# Nanobody mutations against an HTH luxR-type domain-containing protein

The nanobody covered a helical surface on an HTH luxR-type domain-containing protein from Oscillospiraceae. One stretch of that surface offered a methionine among polar and charged side chains, and another was largely hydrophobic.

Target sequence, possibly a single domain: MTGRAKRIYFLLKNKSKENETERAMILKTAEEILTLKQWLVFRMKINGERNKEIAKKCGVSEATISEHWVTGLEKVSESCKYMLPVLRFSAEKSEGGRFLCEEWNAL

Starting nanobody: QVQLQESGGGLVQAGGSLRLSCAASGNTDSINSMGWYRQAPGKEREFVAAIWRRGSTFYADSVKGRFTISRDNAKNTVYLQMNSLKPEDTAVYYCASLGHDYWGQGTQVTVSS

In silico complex, binder last:
Amino acid sequence: MTGRAKRIYFLLKNKSKENETERAMILKTAEEILTLKQWLVFRMKINGERNKEIAKKCGVSEATISEHWVTGLEKVSESCKYMLPVLRFSAEKSEGGRFLCEEWNAL
Amino acid sequence: QVQLQESGGGLVQAGGSLRLSCAASGNTDSINSMGWYRQAPGKEREFVAAIWRRGSTFYADSVKGRFTISRDNAKNTVYLQMNSLKPEDTAVYYCASLGHDYWGQGTQVTVSS
């Protein structure tokens, strides 16, 4: 279980101005390091599309989409490993940031 | 296994310019992104700018339009051109990789009013 990957996903979904720098840094990292397929899936997932919808659009199985998503998110997580401690990651410095991580863990 | 060395810091008057350099040595093939952070006395270290291997850049709002980050991949060196310097830019500037725990020793930048 990778808590960092879950926090990154929740951060990308949280559109508050306080997280804008962290979201932009994470998205730039993802665009740079992901394969084209991983990046396509990554963008659709953070925009709220479900695996079934993405699979239909791409003409592949949901399992293939899930693989691209999970693999891509873990790559991004590893590349952002030290970014979060030194950025003003307001979600992590506030009790709301801990709450977002706990919500992910409950899913 | 990667060492980062900053240079180019110093004392400059407000409105002036400085160019910082960060030379990377060792097994640099693993580094995809590099950036600059700064820390003023009594304050938390803060992000300044970053550059990725494919050329994307990103800047903190406080320096956008004044600072330019660039890289020379042949020399494994990242640069920070700092223009229109203000006293609030006074800090120790650190070069770092964004995805690894590699940090330079820091270089002092002091902007006098």

All structures and outcomes here were computed rather than measured, so real binding may differ. Numbering runs sequentially along each chain, not by an antibody scheme.

Initially, the binder's CDR2 covered the target from T21 to E32, its CDR3 reached target M25 and Y82, and its framework met target T21, M25 and V86. Each round made one mutation in the template, the best binder so far.

## Round 1: R to Y at position 54

Predicted affinity was essentially unchanged, and the template kept R54. This CDR2 arginine had packed and hydrogen-bonded with target E32, whereas tyrosine found no steady partner. The binder shifted, bringing its Y37, R45 and F47 against target Y82, which perhaps compensated.

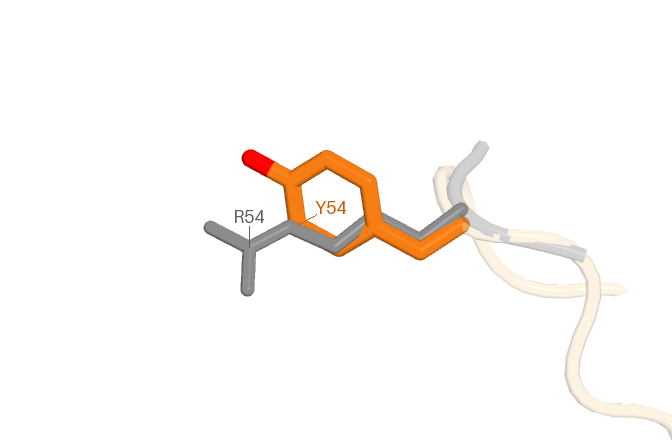
R to Y at position 54, with the old binder overlaid on the new pose; close-ups show old side chains gray, new ones orange and target residues blue, though none is near enough here. Dashes in these pictures mark polar contacts in a single prediction; some don't hold up in repeat predictions, and the text doesn't count them.

## Round 2: A to Y at position 50

The variant ranked worse. Binder A50, in CDR2, had made no consistent contact, and with tyrosine the model could not place the binder reliably. There may have been too little room for a ring.

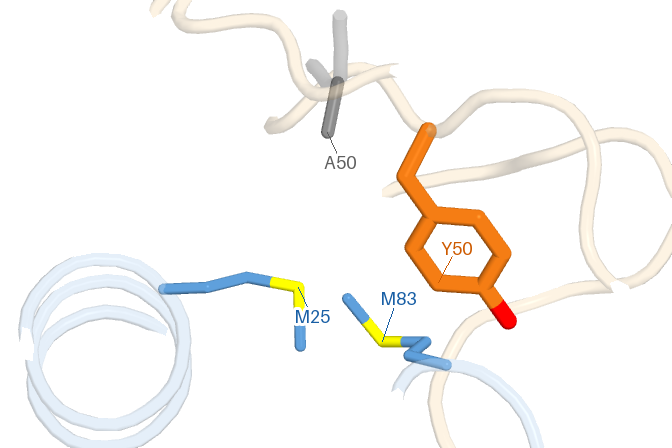
A to Y at position 50, with target M25 and M83.

## Round 3: L to R at position 98

Predicted affinity decreased. The CDR3 leucine had rested against target M25, while arginine left the binding arrangement uncertain. A long, charged side chain probably suited this hydrophobic spot poorly.

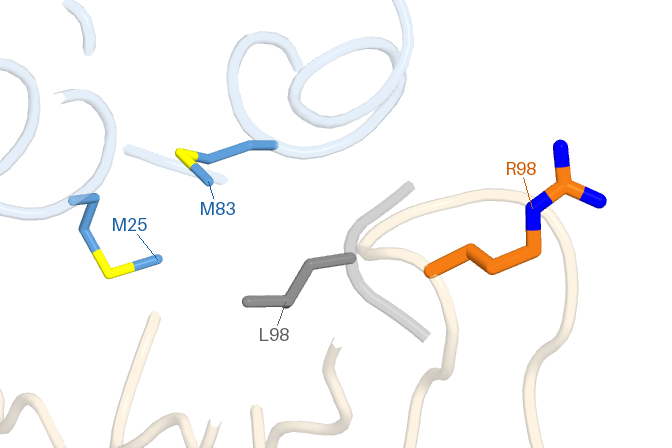
L to R at position 98, overlaid on the earlier pose, with target M25 and M83.

## Round 4: G to F at position 99

This variant was less likely to bind, by the model. The CDR3 glycine had only grazed target E78, S79 and Y82, and phenylalanine gave no dependable complex. A bulky, wholly nonpolar group may have mismatched these partly polar surroundings.

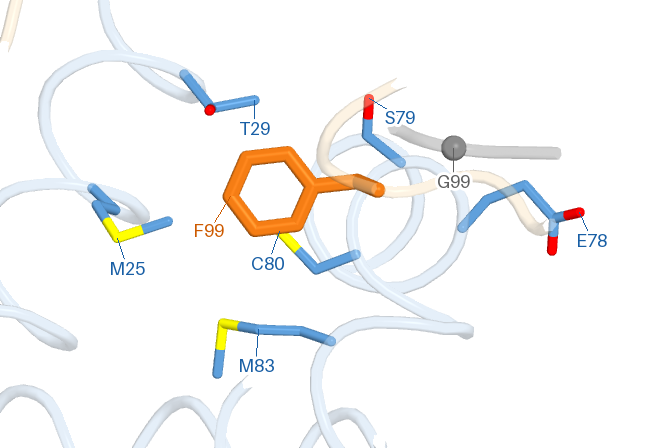
G to F at position 99, with target residues including T29, E78 and S79.

## Round 5: W to Q at position 52

Glutamine was predicted to diminish binding. The CDR2 tryptophan had lain across target M25, K28, T29 and E32 and hydrogen-bonded to T29. The variant could not be positioned with confidence, plausibly for lack of that broad aromatic face.

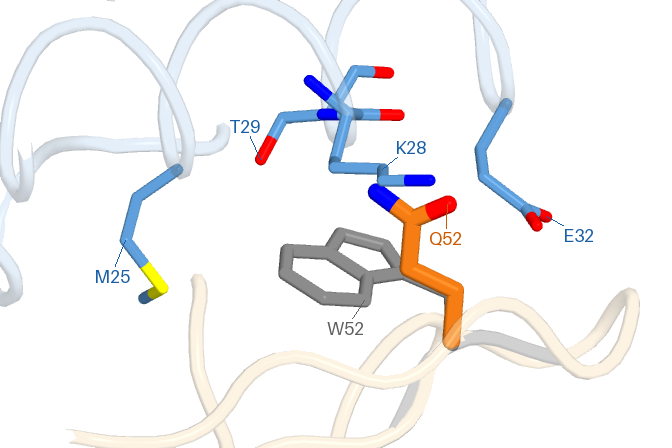
W to Q at position 52, overlaid on the earlier pose, with target M25, K28, T29 and E32.

## Round 6: G to H at position 99

Predicted affinity increased, and H99 entered the template. Where glycine had hardly reached the target, histidine packed against target T29 and hydrogen-bonded to the backbone of S79. A ring capable of polar bonding seemed to suit the site.

The binder also shifted, so that its D101 formed a salt bridge with target R88 and its D61 approached the like-charged target E20.

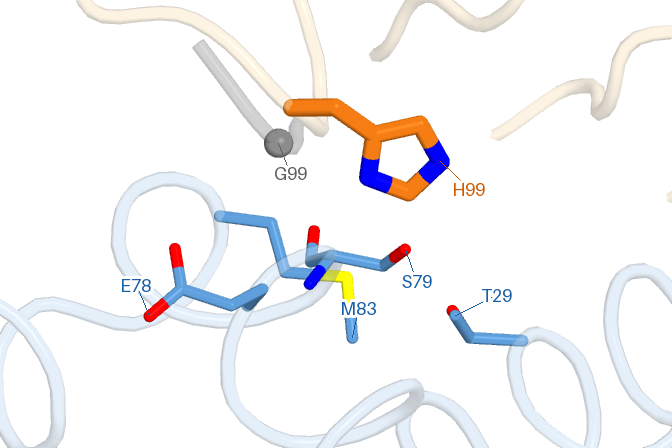
G to H at position 99, with target T29, E78, S79 and M83.

## Round 7: R to T at position 53

Threonine ranked better and was carried forward. The CDR2 arginine had only brushed target E32, but threonine hydrogen-bonded to it through both backbone and side chain. A short hydroxyl side chain may have met the carboxylate more readily.

Elsewhere, binder Y37, F47 and L98 gained packing against target V86, L87 and M25, respectively. The salt bridge to target R88 disappeared, as did a hydrogen bond from binder Y37 to the target's M83 backbone.

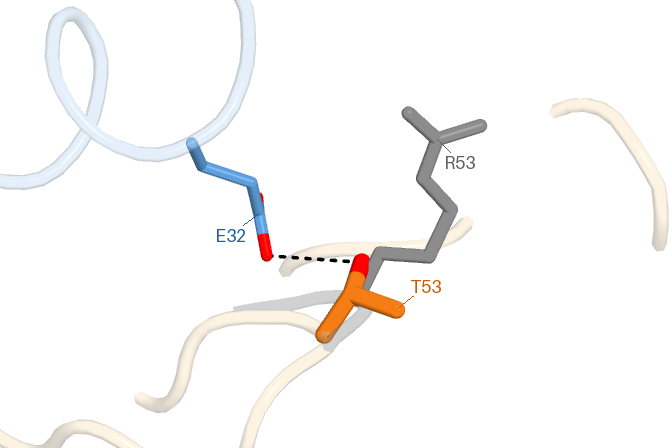
R to T at position 53, with target E32.

## Round 8: S to V at position 56

Predicted affinity was far lower. In the template, this CDR2 serine hydrogen-bonded to target K28. Valine has no hydroxyl to offer the lysine, which may explain why no convincing complex emerged.

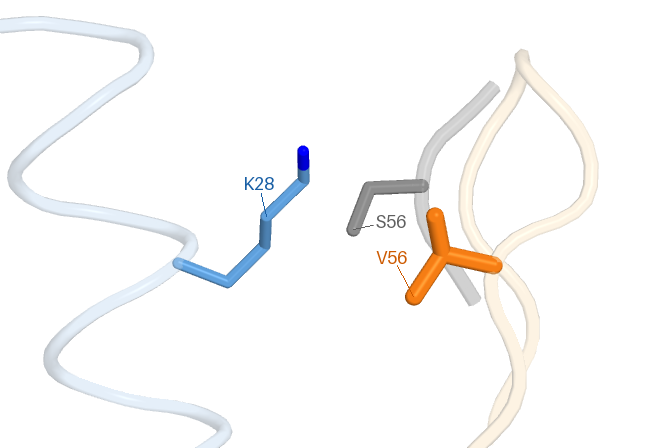
S to V at position 56, with target K28.

## Round 9: D to I at position 101

The mutation ranked far worse. The CDR3 aspartate had leaned on target Y82, and isoleucine left the binder's placement unresolved. Charge or shape may have mattered, although the template had already lost its salt bridge to target R88.

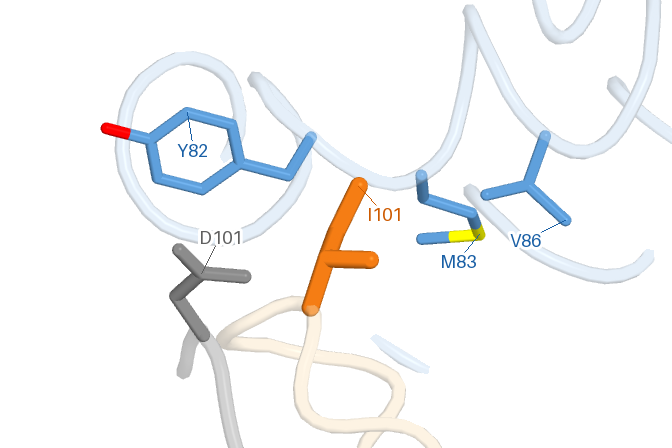
D to I at position 101, with target Y82, M83 and V86.

## Round 10: W to F at position 52

Phenylalanine was predicted to boost binding and joined H99 and T53 in the template. It kept tryptophan's contacts with target M25, K28 and E32, and packed against T29 instead of hydrogen-bonding to it. Aromatic coverage therefore seemed more important than that bond.

Binder S56 gained packing against target K28, while binder S33 lost a hydrogen bond to target E32 and binder F58 lost contact with target T21.

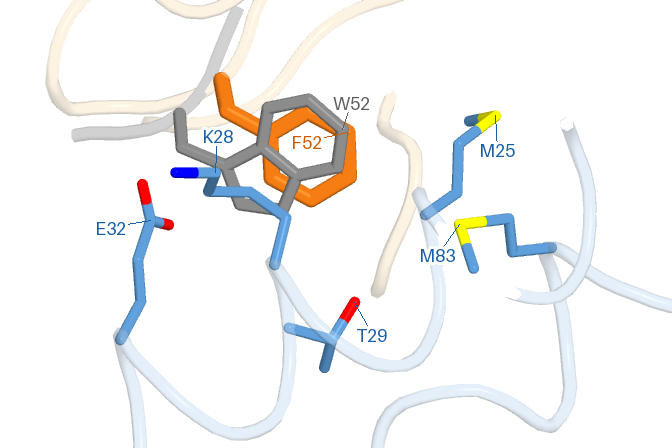
W to F at position 52, with target M25, K28, T29, E32 and M83.

## Round 11: S to F at position 33

Predicted affinity decreased sharply. The CDR1 serine had only skimmed target E32, whereas phenylalanine packed against target E32 and I33. These added contacts did not explain the decline.

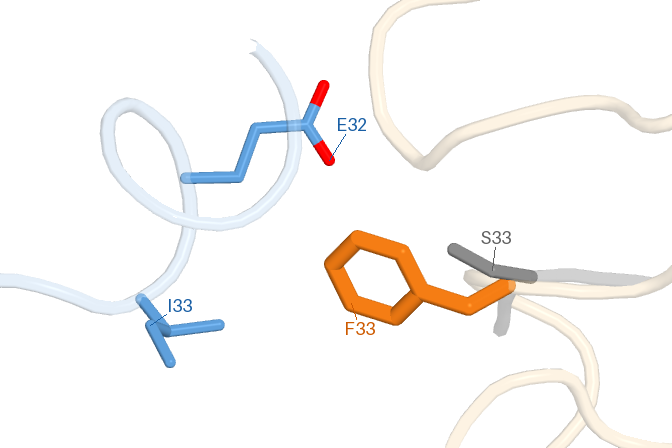
S to F at position 33, with target E32 and I33.

## Round 12: D to T at position 101

By the model, the variant was much less likely to bind. Threonine met target Y82 as aspartate had, so the contacts offered no explanation. Like isoleucine, it removed a negative charge and added a branch near the backbone, and either could have been responsible.

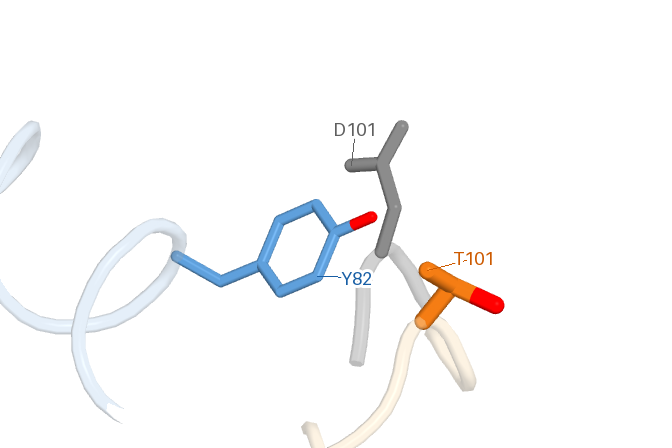
D to T at position 101, with target Y82.

## Round 13: L to G at position 98

Glycine ranked far worse. The template's leucine packed against target M83, and their backbones shared a hydrogen bond. The variant had no well-defined placement, suggesting that the side chain helped hold CDR3 in position for that bond.

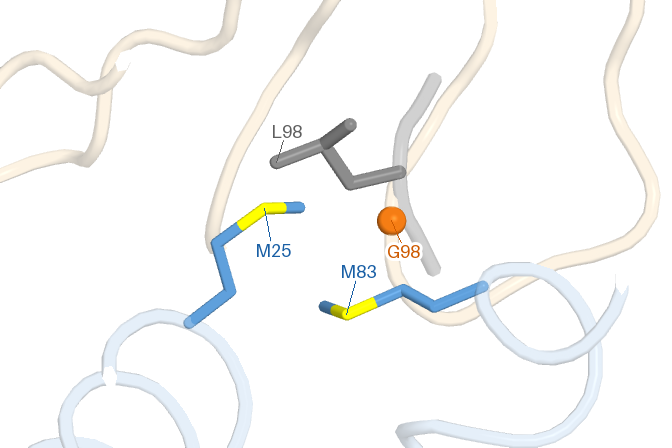
L to G at position 98, with target M25 and M83.

## Round 14: F to V at position 58

Predicted affinity was lower. The CDR2 phenylalanine had spanned target A24, M25 and K28, but valine fell short of K28. Packing of binder F52 against target T29 and binder L98 against target M83 also vanished. These losses apparently outweighed a regained hydrogen bond from binder S33 to target E32 and new contact between binder A50 and target M25.

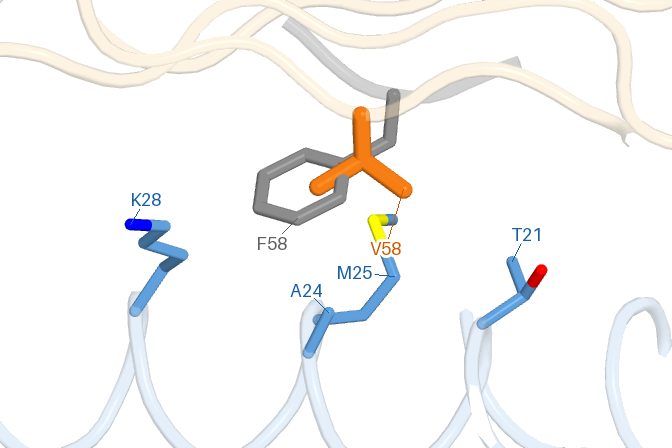
F to V at position 58, with target T21, A24, M25 and K28.

## Round 15: Y to F at position 59

The variant ranked about level with the template, which kept Y59. Both rings only grazed target T21, so the hydroxyl of this CDR2 tyrosine appeared to contribute little.

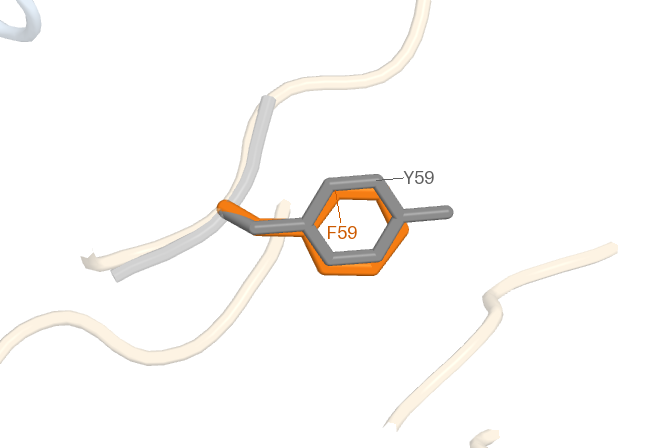
Y to F at position 59, with no target residue near enough to draw.

## Round 16: F to E at position 52

Glutamate was predicted to diminish binding greatly. Phenylalanine had covered target M25, K28, T29 and E32, and without it the model found no reliable fit. Losing the ring probably hurt, as with glutamine, and repulsion from target E32 may have added to the cost.

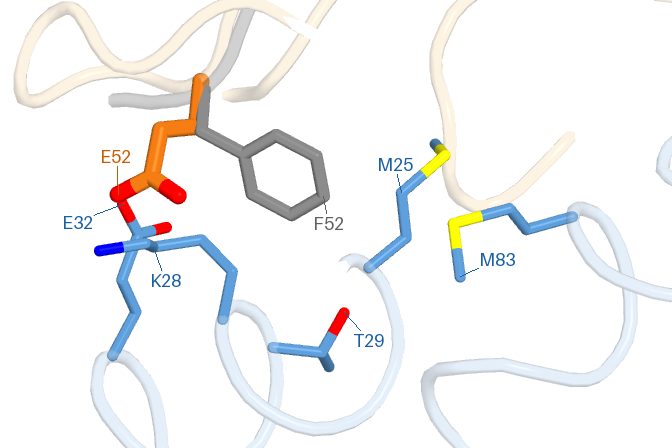
F to E at position 52, overlaid on the earlier pose, with target M25, K28, T29, E32 and M83.

## Round 17: H to L at position 99

Predicted affinity was much lower. Histidine had packed against target T29 and hydrogen-bonded to the backbone and side chain of S79. Leucine instead met target I33 and K75 in a shifted pose, with the binder's framework against target Y82 and its F52 off target M25. Histidine's polar bonds had probably helped anchor the binder.

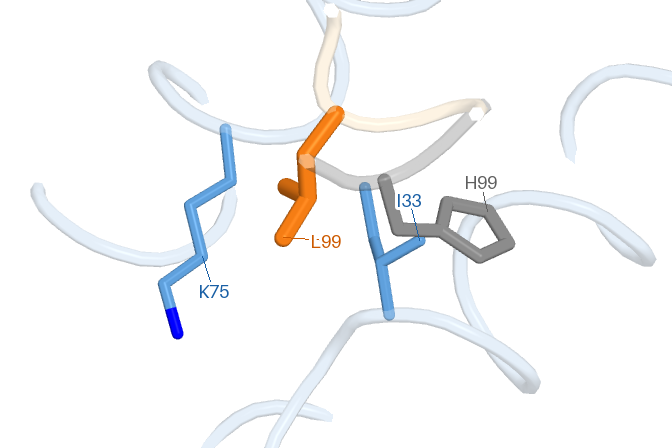
H to L at position 99, with the old binder overlaid on the new pose, beside target I33 and K75.

## Round 18: L to F at position 98

This mutation ranked far worse. Phenylalanine packed against target M25 as well as M83, but lacked leucine's backbone hydrogen bond to M83. The larger ring may have pushed the backbones apart.

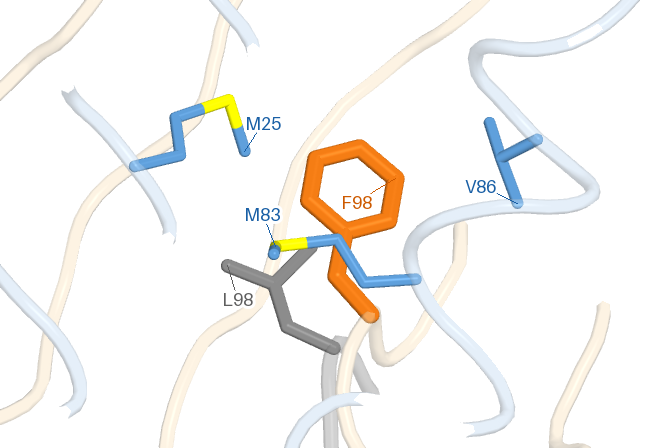
L to F at position 98, with target M25, M83 and V86.

## Round 19: Y to L at position 59

Predicted affinity barely moved, and the template was retained. Tyrosine's faint contact with target T21 disappeared, as did packing between binder L98 and target M83. Position 59 again appeared peripheral.

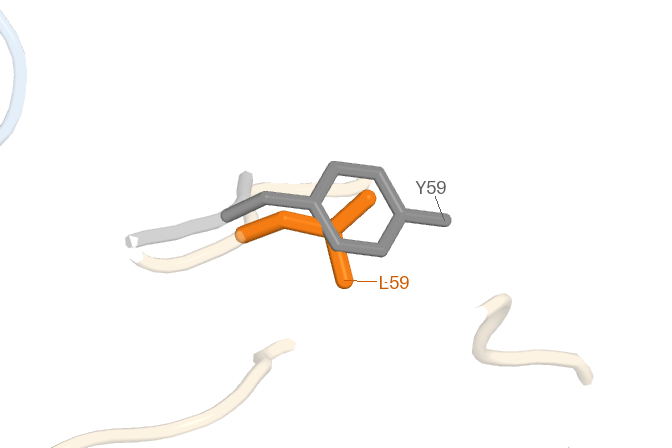
Y to L at position 59, with no target residue near enough to draw.

## The final design and what the predictions favored

The best design combined G to H at position 99, R to T at position 53 and W to F at position 52. It ranked far better than the start, and its predicted interface was moderately confident.

Final nanobody: QVQLQESGGGLVQAGGSLRLSCAASGNTDSINSMGWYRQAPGKEREFVAAIFTRGSTFYADSVKGRFTISRDNAKNTVYLQMNSLKPEDTAVYYCASLHHDYWGQGTQVTVSS

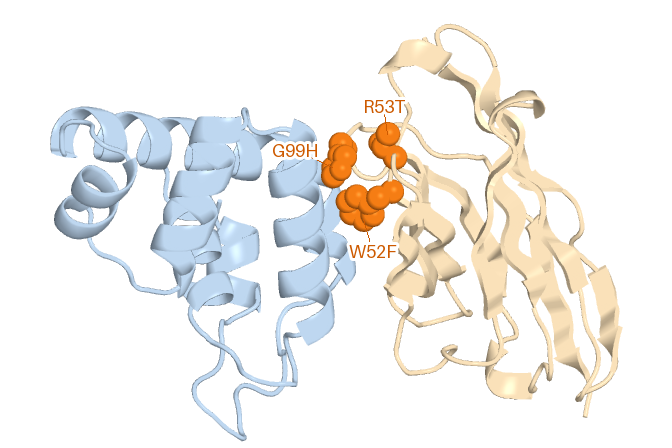
The final complex, with the target pale blue, the binder pale orange and the mutated side chains as orange spheres.

In the binder's CDR2, the predictions favored aromatic rings at positions 52 and 58 over target M25 and K28, with phenylalanine ahead of tryptophan at 52. They also favored small hydroxyl side chains near target charges: binder S56 by K28 and binder T53 by E32. In the final complex, however, the hydrogen bond to target E32 came from the backbone of binder R54.

In CDR3, they favored leucine at 98 against target M83, histidine at 99 bonding to target S79, and aspartate at 101 beside target Y82. Binder framework residues Y37 and F47, never mutated, covered target V86, M25 and L87.

The tested mutations at binder positions 54 and 59 made little difference. The predictions disfavored bulky rings at 33, 50 and 98, arginine or glycine at 98, and loss of the ring at 52 or 58. They also went against nonpolar replacements at 56 and 99, and isoleucine or threonine at 101.